# A nanobody on the helix and strand of a DUF211 protein

The binder covers a helix, a neighbouring strand and the adjoining loops of a DUF211 domain-containing protein from Halobacteria. This surface mixes nonpolar side chains with charged ones and exposed backbone.

Target sequence: MAAVRRLVIDVLKPHDPPLLTFTKQLAEIESVEGVTSSLIELDQEVQNIKLTFESDDLDFEAIDETIENLGGSVHSVDQVACGDSVVTDRRTLQDG

Starting nanobody: EVQLVESGGGVVQPGGSLRLSCAASGFTISSYFMYWYRQAAGIERELIASISTSGSTYYVDSVKGRFTISRDNSENTMYLQMNSLRAEDTGLYYCTADKATIEGGELTVGKGYWGQGTLVTVSS

Computed backbone of the complex, before any changes:
Amino acid sequence: MAAVRRLVIDVLKPHDPPLLTFTKQLAEIESVEGVTSSLIELDQEVQNIKLTFESDDLDFEAIDETIENLGGSVHSVDQVACGDSVVTDRRTLQDG
Amino acid sequence: EVQLVESGGGVVQPGGSLRLSCAASGFTISSYFMYWYRQAAGIERELIASISTSGSTYYVDSVKGRFTISRDNSENTMYLQMNSLRAEDTGLYYCTADKATIEGGELTVGKGYWGQGTLVTVSS
């Protein structure tokens, strides 16, 4: 099974905590090496943000749980990139 | 050898005050966002305050008006002044630092540096 290396999701979050603080909390998840966030749109009550997670093996359950604990909700999963430099069985069979 | 070392924790009466320090070594804090987290027994650690490179601050509602985060770049140290302490403020207090970047309207945050924590006990 190939590892999830990048995950792009849209999230609805309350205005508090601020985006920097929200993003920092997500970056603290063990499986996450980096998080990029950008504001898609906002209204009086919520912000719609795009989050891009990068890692060797992302744990979506941990990401989703952390988002919920911060008062957010996952709106959509826009991109999942599986890349696997550690899938040696597939490479070995193809090489030979 | 990057380190963050918290100090200033202790036992204090309700209504009392403490000042926590977070001394950095191996890097200069001037270009780092700095944060205080706390962890009570049996629960996940929580962000309580943050301070940007320019000195802009954020506080969670439970500490707003009672706690003040500050930084002194010349001393390479961040502080948390805690006033009007309550029993629910008891916990292990951690400082953390990261070098967030903003490019093209996108905010990127990676793993930061963490201290070992300093214990605050508010005895009722």

Every structure and binding effect described here is computed, not measured. Numbering is sequential along each chain and follows no antibody scheme. Each design is made from, and compared with, the best one so far, called the working design.

## Around the target helix

What does T96Q do to binding?

Result: It impairs predicted binding and is dropped. Binder T96, in CDR3, hydrogen-bonds to target K24, whereas the variant cannot be placed reliably. Glutamine may be too long to make the same bond.

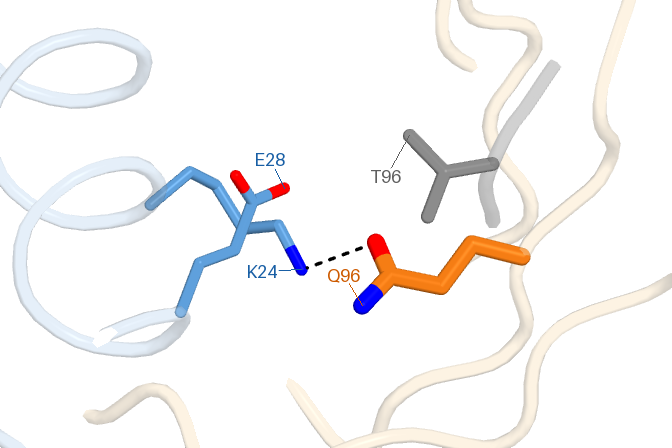
T96Q beside target K24 and E28, with the old side chain gray, the new one orange and target residues blue. The close-ups each come from a single predicted structure, whose polar contacts are dashed; only those that persist from model to model count as bonds in the text.

Does F33H compromise recognition of the target?

Result: No, predicted recognition improves, and F33H enters the working design. Either ring at this CDR1 position rests against target L20. Elsewhere, binder S50 gains a hydrogen bond to target T21, binder L47 and Y58 reach target Q25 and D16 respectively, and binder L107 loses target T23. The smaller, more polar ring may let its neighbours settle differently.

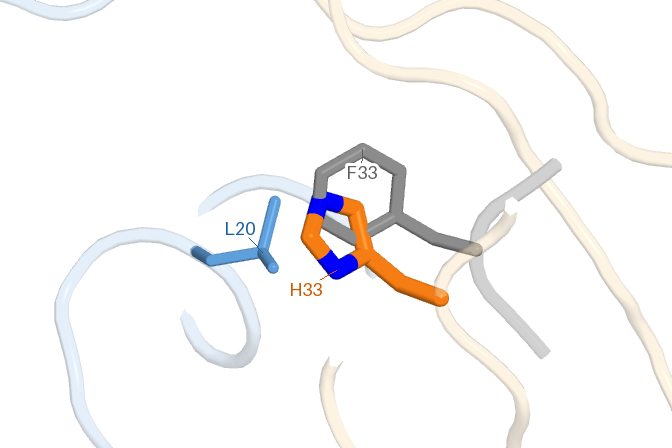
F33H beside target L20.

## CDR3 along the helix and strand

Is binding preserved in the Y58F+L107G+G110L design?

Result: No, predicted binding is greatly reduced, with no dependable pose. In the working design, binder Y58 covers target D16, P17, P18 and T21, binder L107 meets target L19 and L20, and binder G110 only grazes the surface. Stripping away the leucine side chain could be costly, but the three edits cannot be separated.

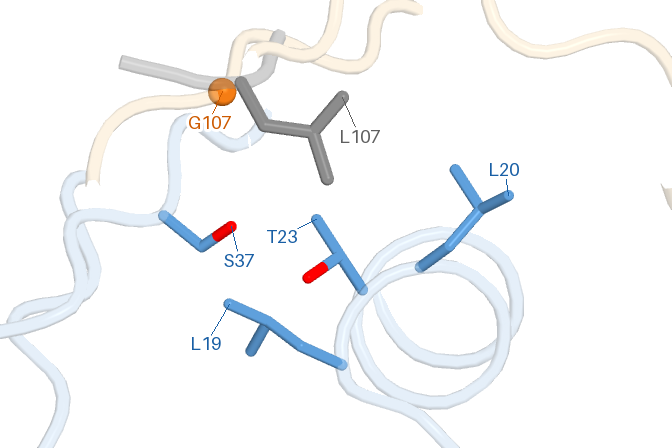
L107G with target L19, L20, T23 and S37.

Is G112D tolerated without loss of affinity?

Result: No, much of the predicted affinity is lost. The backbone of binder G112 hydrogen-bonds to target E28, and the variant has no clear placement. Aspartate may crowd this spot while bringing two negative charges together.

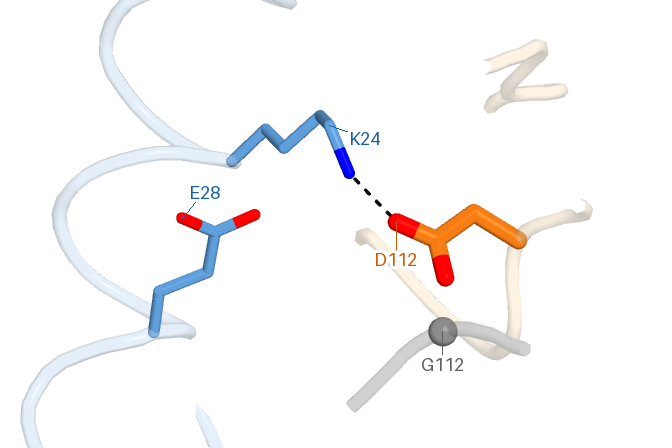
G112D near target K24 and E28.

What is the expected affinity change for T96K+E106H+L107F?

Result: A large decrease, with an uncertain pose. The original binder residues contact target K24, T36 and the L19/L20 pair, respectively. A lysine facing target K24 could be repelled, though either new ring might also fit poorly.

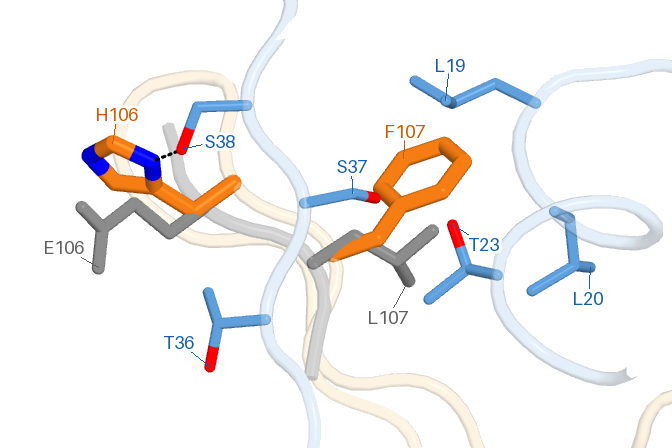
L107F and E106H with target L19, L20, T23, T36, S37 and S38.

How does V109M affect binding?

Result: It greatly enhances predicted binding and joins the working design. Like valine, binder M109 lies against target T23, K24 and A27 and pairs its backbone with target V35. It also reaches target L20, while binder L107 regains target T23. The longer, flexible side chain probably fills the nonpolar space along the helix more completely.

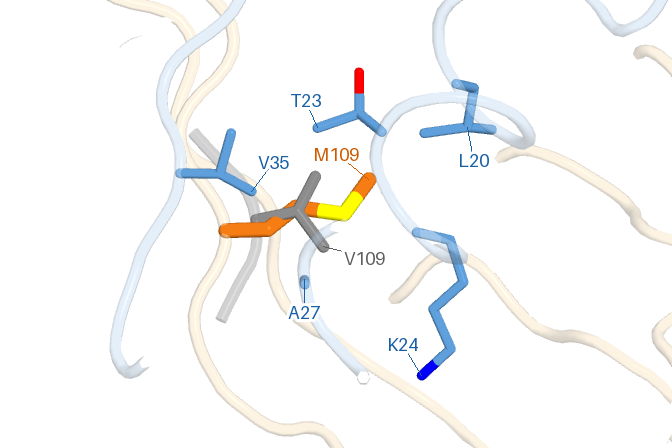
V109M among target L20, T23, K24, A27 and V35.

Does M109D compromise recognition?

Result: Yes, predicted recognition suffers badly, and no reliable pose emerges. Aspartate is too short to replace methionine's packing along the helix and, despite target K24 nearby, would probably bury a charge among nonpolar atoms.

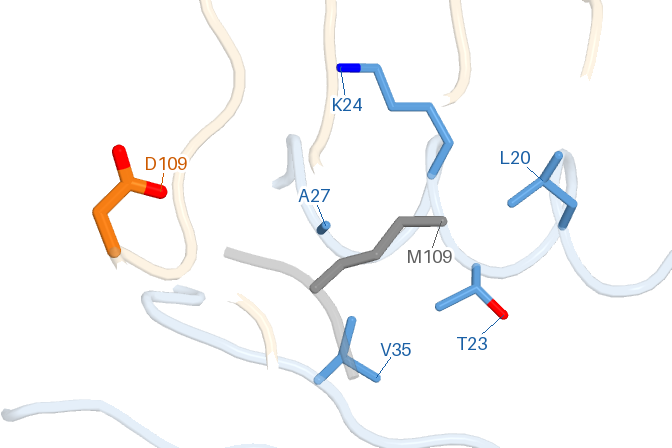
M109D laid onto the earlier design's pose, with target L20, T23, K24, A27 and V35.

Is binding preserved with G105T+L107M+K111N?

Result: No, it falls steeply in the prediction, and the pose is uncertain. Binder G105 skims the strand, binder L107 packs against the helix, and binder K111 hydrogen-bonds to the backbone of target A27, E28, I29 and V32. Lysine suits the exposed carbonyls at a helix end, so its loss is a plausible cause, though not an isolated one.

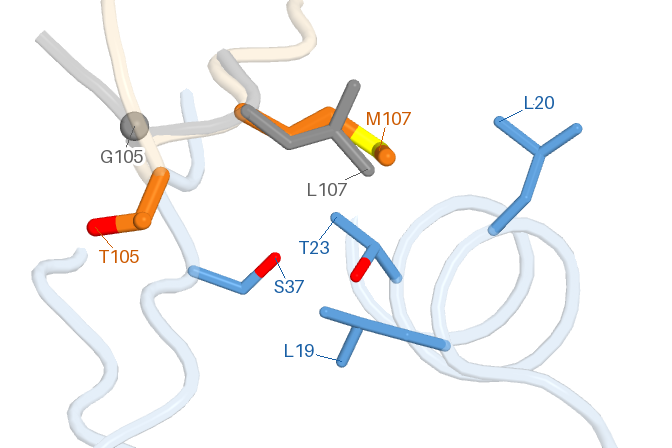
L107M and G105T with target L19, L20, T23 and S37.

Is H33F+M109V+G112S tolerated without loss of affinity?

Result: No, predicted affinity drops sharply, with no trustworthy placement. Two edits restore the starting residues, giving up methionine's reach to target L20. The design is thus the starting nanobody plus G112S, which suggests that even a small side chain fits poorly beside target E28.

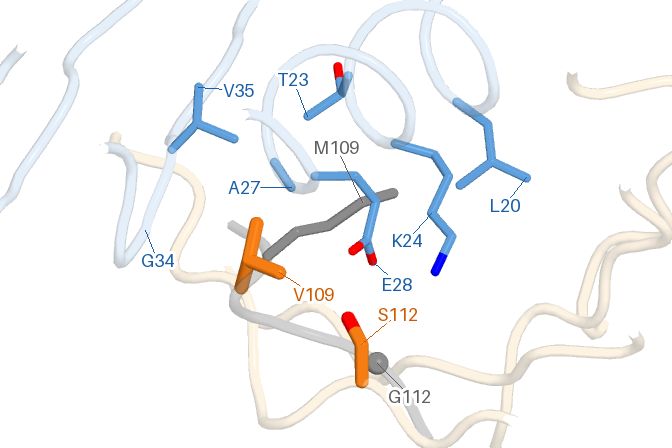
M109V and G112S laid onto the earlier design's pose, with target residues including L20, K24, E28 and V35.

What affinity change is expected for M109F?

Result: A large decrease, and the binder cannot be placed with confidence. Phenylalanine is nonpolar too, but its rigid ring probably cannot follow methionine's path between target L20, T23, K24 and A27.

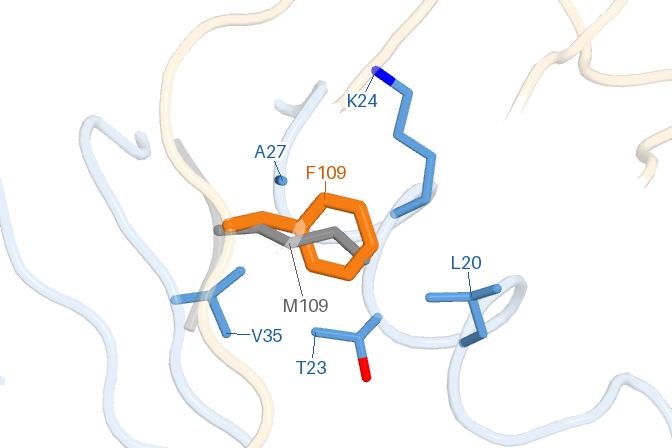
M109F among target L20, T23, K24, A27 and V35.

## The helix face and the loop before it

What does H33W do to binding?

Result: It severely impairs predicted binding. Tryptophan touches target L20 just as histidine does, so the contacts do not explain the loss. Size may matter, since histidine is the smallest of the three rings tried here and fares best.

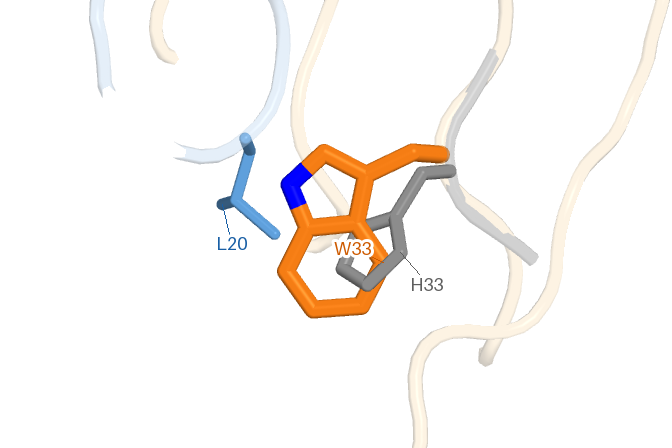
H33W beside target L20.

Does S52L compromise recognition?

Result: Yes, predicted recognition weakens. Binder S52, in CDR2, only brushes target L20. Leucine packs against it, but binder L47 loses its contact with target T21, so the added bulk may shift the fit nearby.

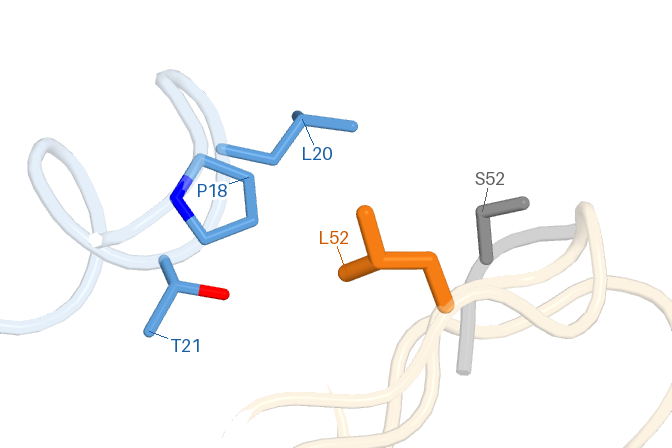
S52L near target P18, L20 and T21.

Is binding preserved in the Y35F+Y58R+K111S design?

Result: No, predicted binding is much reduced, without a reliable pose. The edits alter the ring against target K24, replace the ring over target P18 and remove the lysine at the helix end. This design alone cannot apportion the loss.

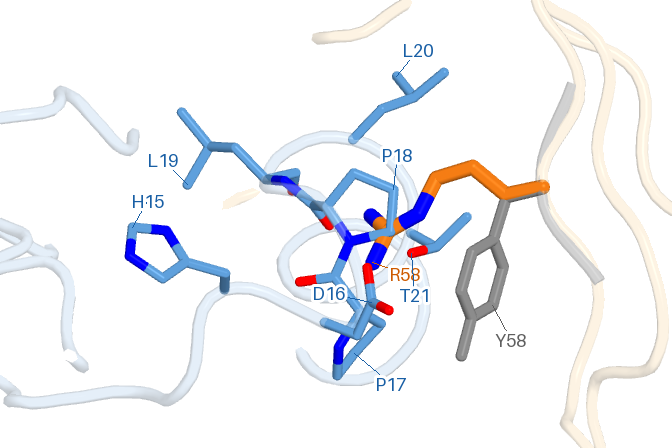
Y58R laid onto the earlier design's pose, with target H15 through T21.

Is Y58R alone tolerated without loss of affinity?

Result: No, the predicted loss is large and the placement uncertain. Binder Y58, in CDR2, lies over target D16, P17, P18 and T21. Aromatic rings stack well on prolines, and arginine's possible attraction to target D16 apparently cannot compensate.

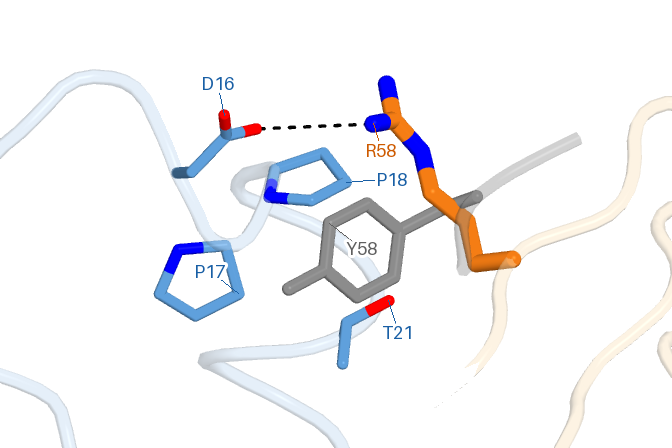
Y58R with target D16, P17, P18 and T21.

What is the expected affinity change for D98Y?

Result: A large decrease, with no dependable pose. Binder D98, in CDR3, forms a salt bridge with target K24. Tyrosine removes the charge and adds bulk, and either could be responsible.

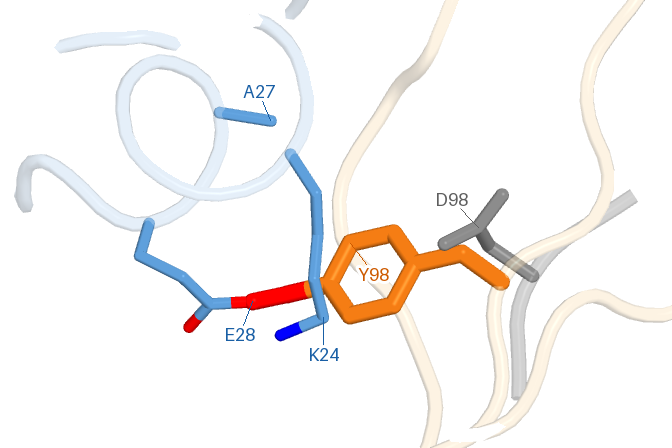
D98Y near target K24, A27 and E28.

How does H33F+S52T+M109V affect binding?

Result: It impairs predicted binding. Binder F33 still meets target L20 and binder T52 still only skims it, but binder V109 falls short of it. Undoing two earlier gains probably accounts for the decline, leaving the effect of S52T unclear.

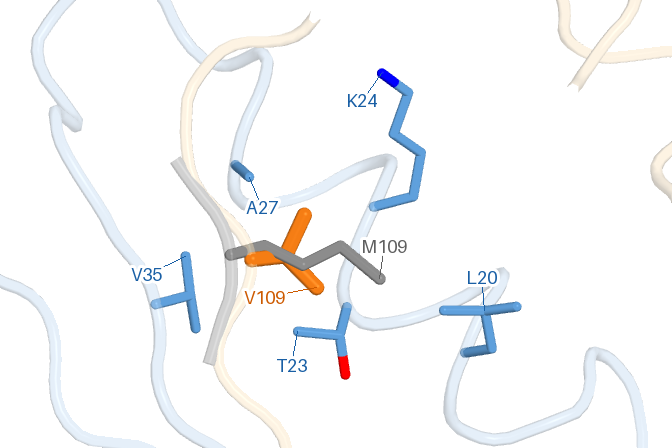
M109V among target L20, T23, K24, A27 and V35.

Does Y35K compromise recognition?

Result: Yes, predicted recognition is heavily compromised, and the pose is unresolved. Binder Y35, in CDR1, rests against target K24. Lysine removes that aromatic surface and probably repels its partner.

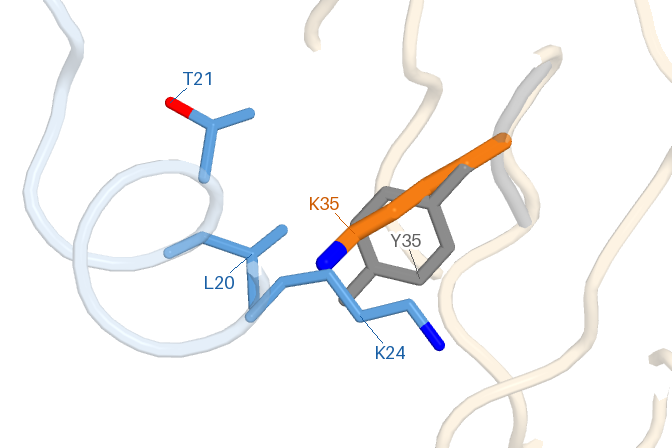
Y35K laid onto the earlier design's pose, with target L20, T21 and K24.

Is binding preserved with Y35F alone?

Result: It is preserved and improved in the prediction, so Y35F enters the working design. The ring keeps target K24 and adds target L20, perhaps fitting the nonpolar patch better without its hydroxyl. The gain comes even though binder D98 now sits near the like-charged target E28.

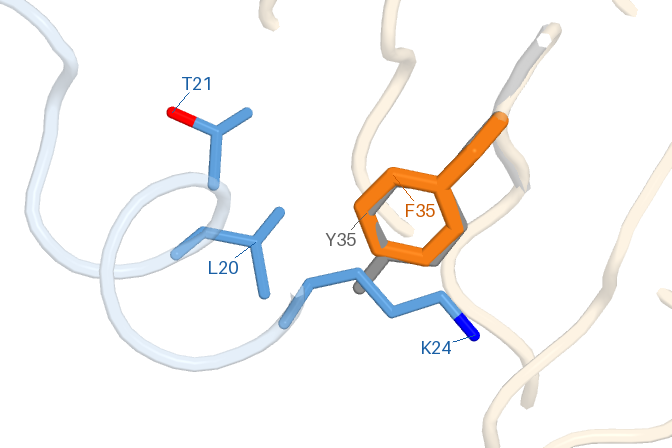
Y35F with target L20, T21 and K24.

## Across the helix and strand

Is F35Y+G105H+L107I tolerated without loss of affinity?

Result: Yes, predicted affinity even improves, and all three edits are kept. Binder H105 makes a backbone hydrogen bond with target L39, where glycine only grazed target S37 and S38. Binder I107 retains target L19, L20 and the backbone bond to S37 but loses T23, while binder Y35 gives up target L20.

Elsewhere, binder E106 trades packing for a hydrogen bond at target S38, and binder S50 and K111 gain bonds to target T21 and the E28 backbone, respectively. Longer strand pairing may explain the gain, but no single edit can be credited.

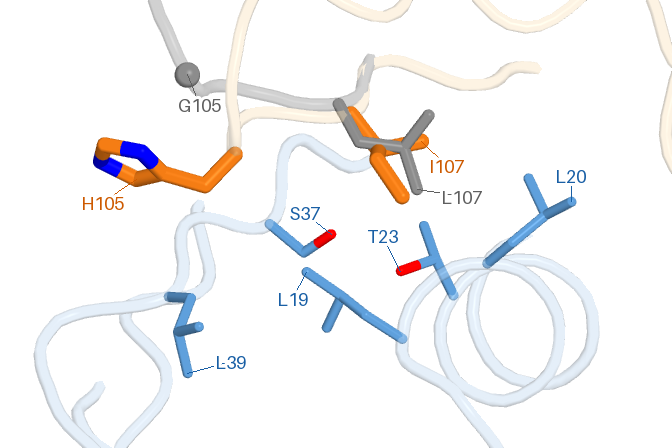
L107I and G105H with target L19, L20, T23, S37 and L39.

## The whole interface

The best design overall carries F33H+G105H+L107I+V109M and is predicted to bind far better than the start.

Final sequence: EVQLVESGGGVVQPGGSLRLSCAASGFTISSYHMYWYRQAAGIERELIASISTSGSTYYVDSVKGRFTISRDNSENTMYLQMNSLRAEDTGLYYCTADKATIEGHEITMGKGYWGQGTLVTVSS

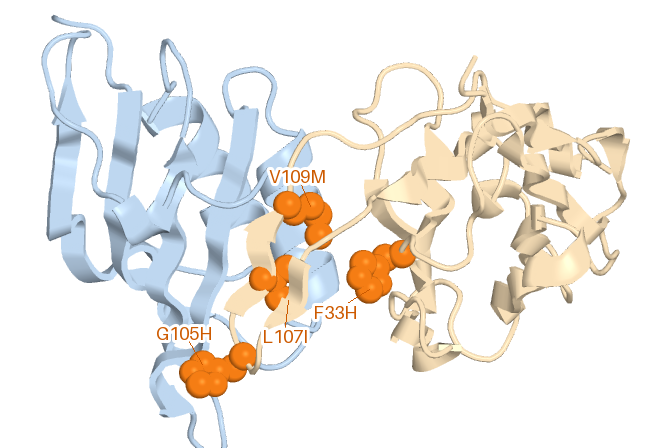
The final complex, with the target pale blue, the binder pale orange and side chains that differ from the start as orange spheres.

What does this target want from a binder?

The predictions favor a CDR3 whose backbone pairs with target V35, S37 and L39 while nonpolar side chains face the helix. Methionine is the best residue tried at binder position 109, with isoleucine or leucine at 107. Around target K24, they favor binder T96, acidic D98 and a phenylalanine or tyrosine at 35. Binder H33 supplies a compact ring against target L20, binder Y58 covers the proline loop, and binder K111, G112 and W114 hold the helix end around target E28.

On the binder, the predictions argue against a charge or rigid ring at 109, a positive residue at 35 or 58, added bulk at 33, 52 or 96, and replacing D98 or G112.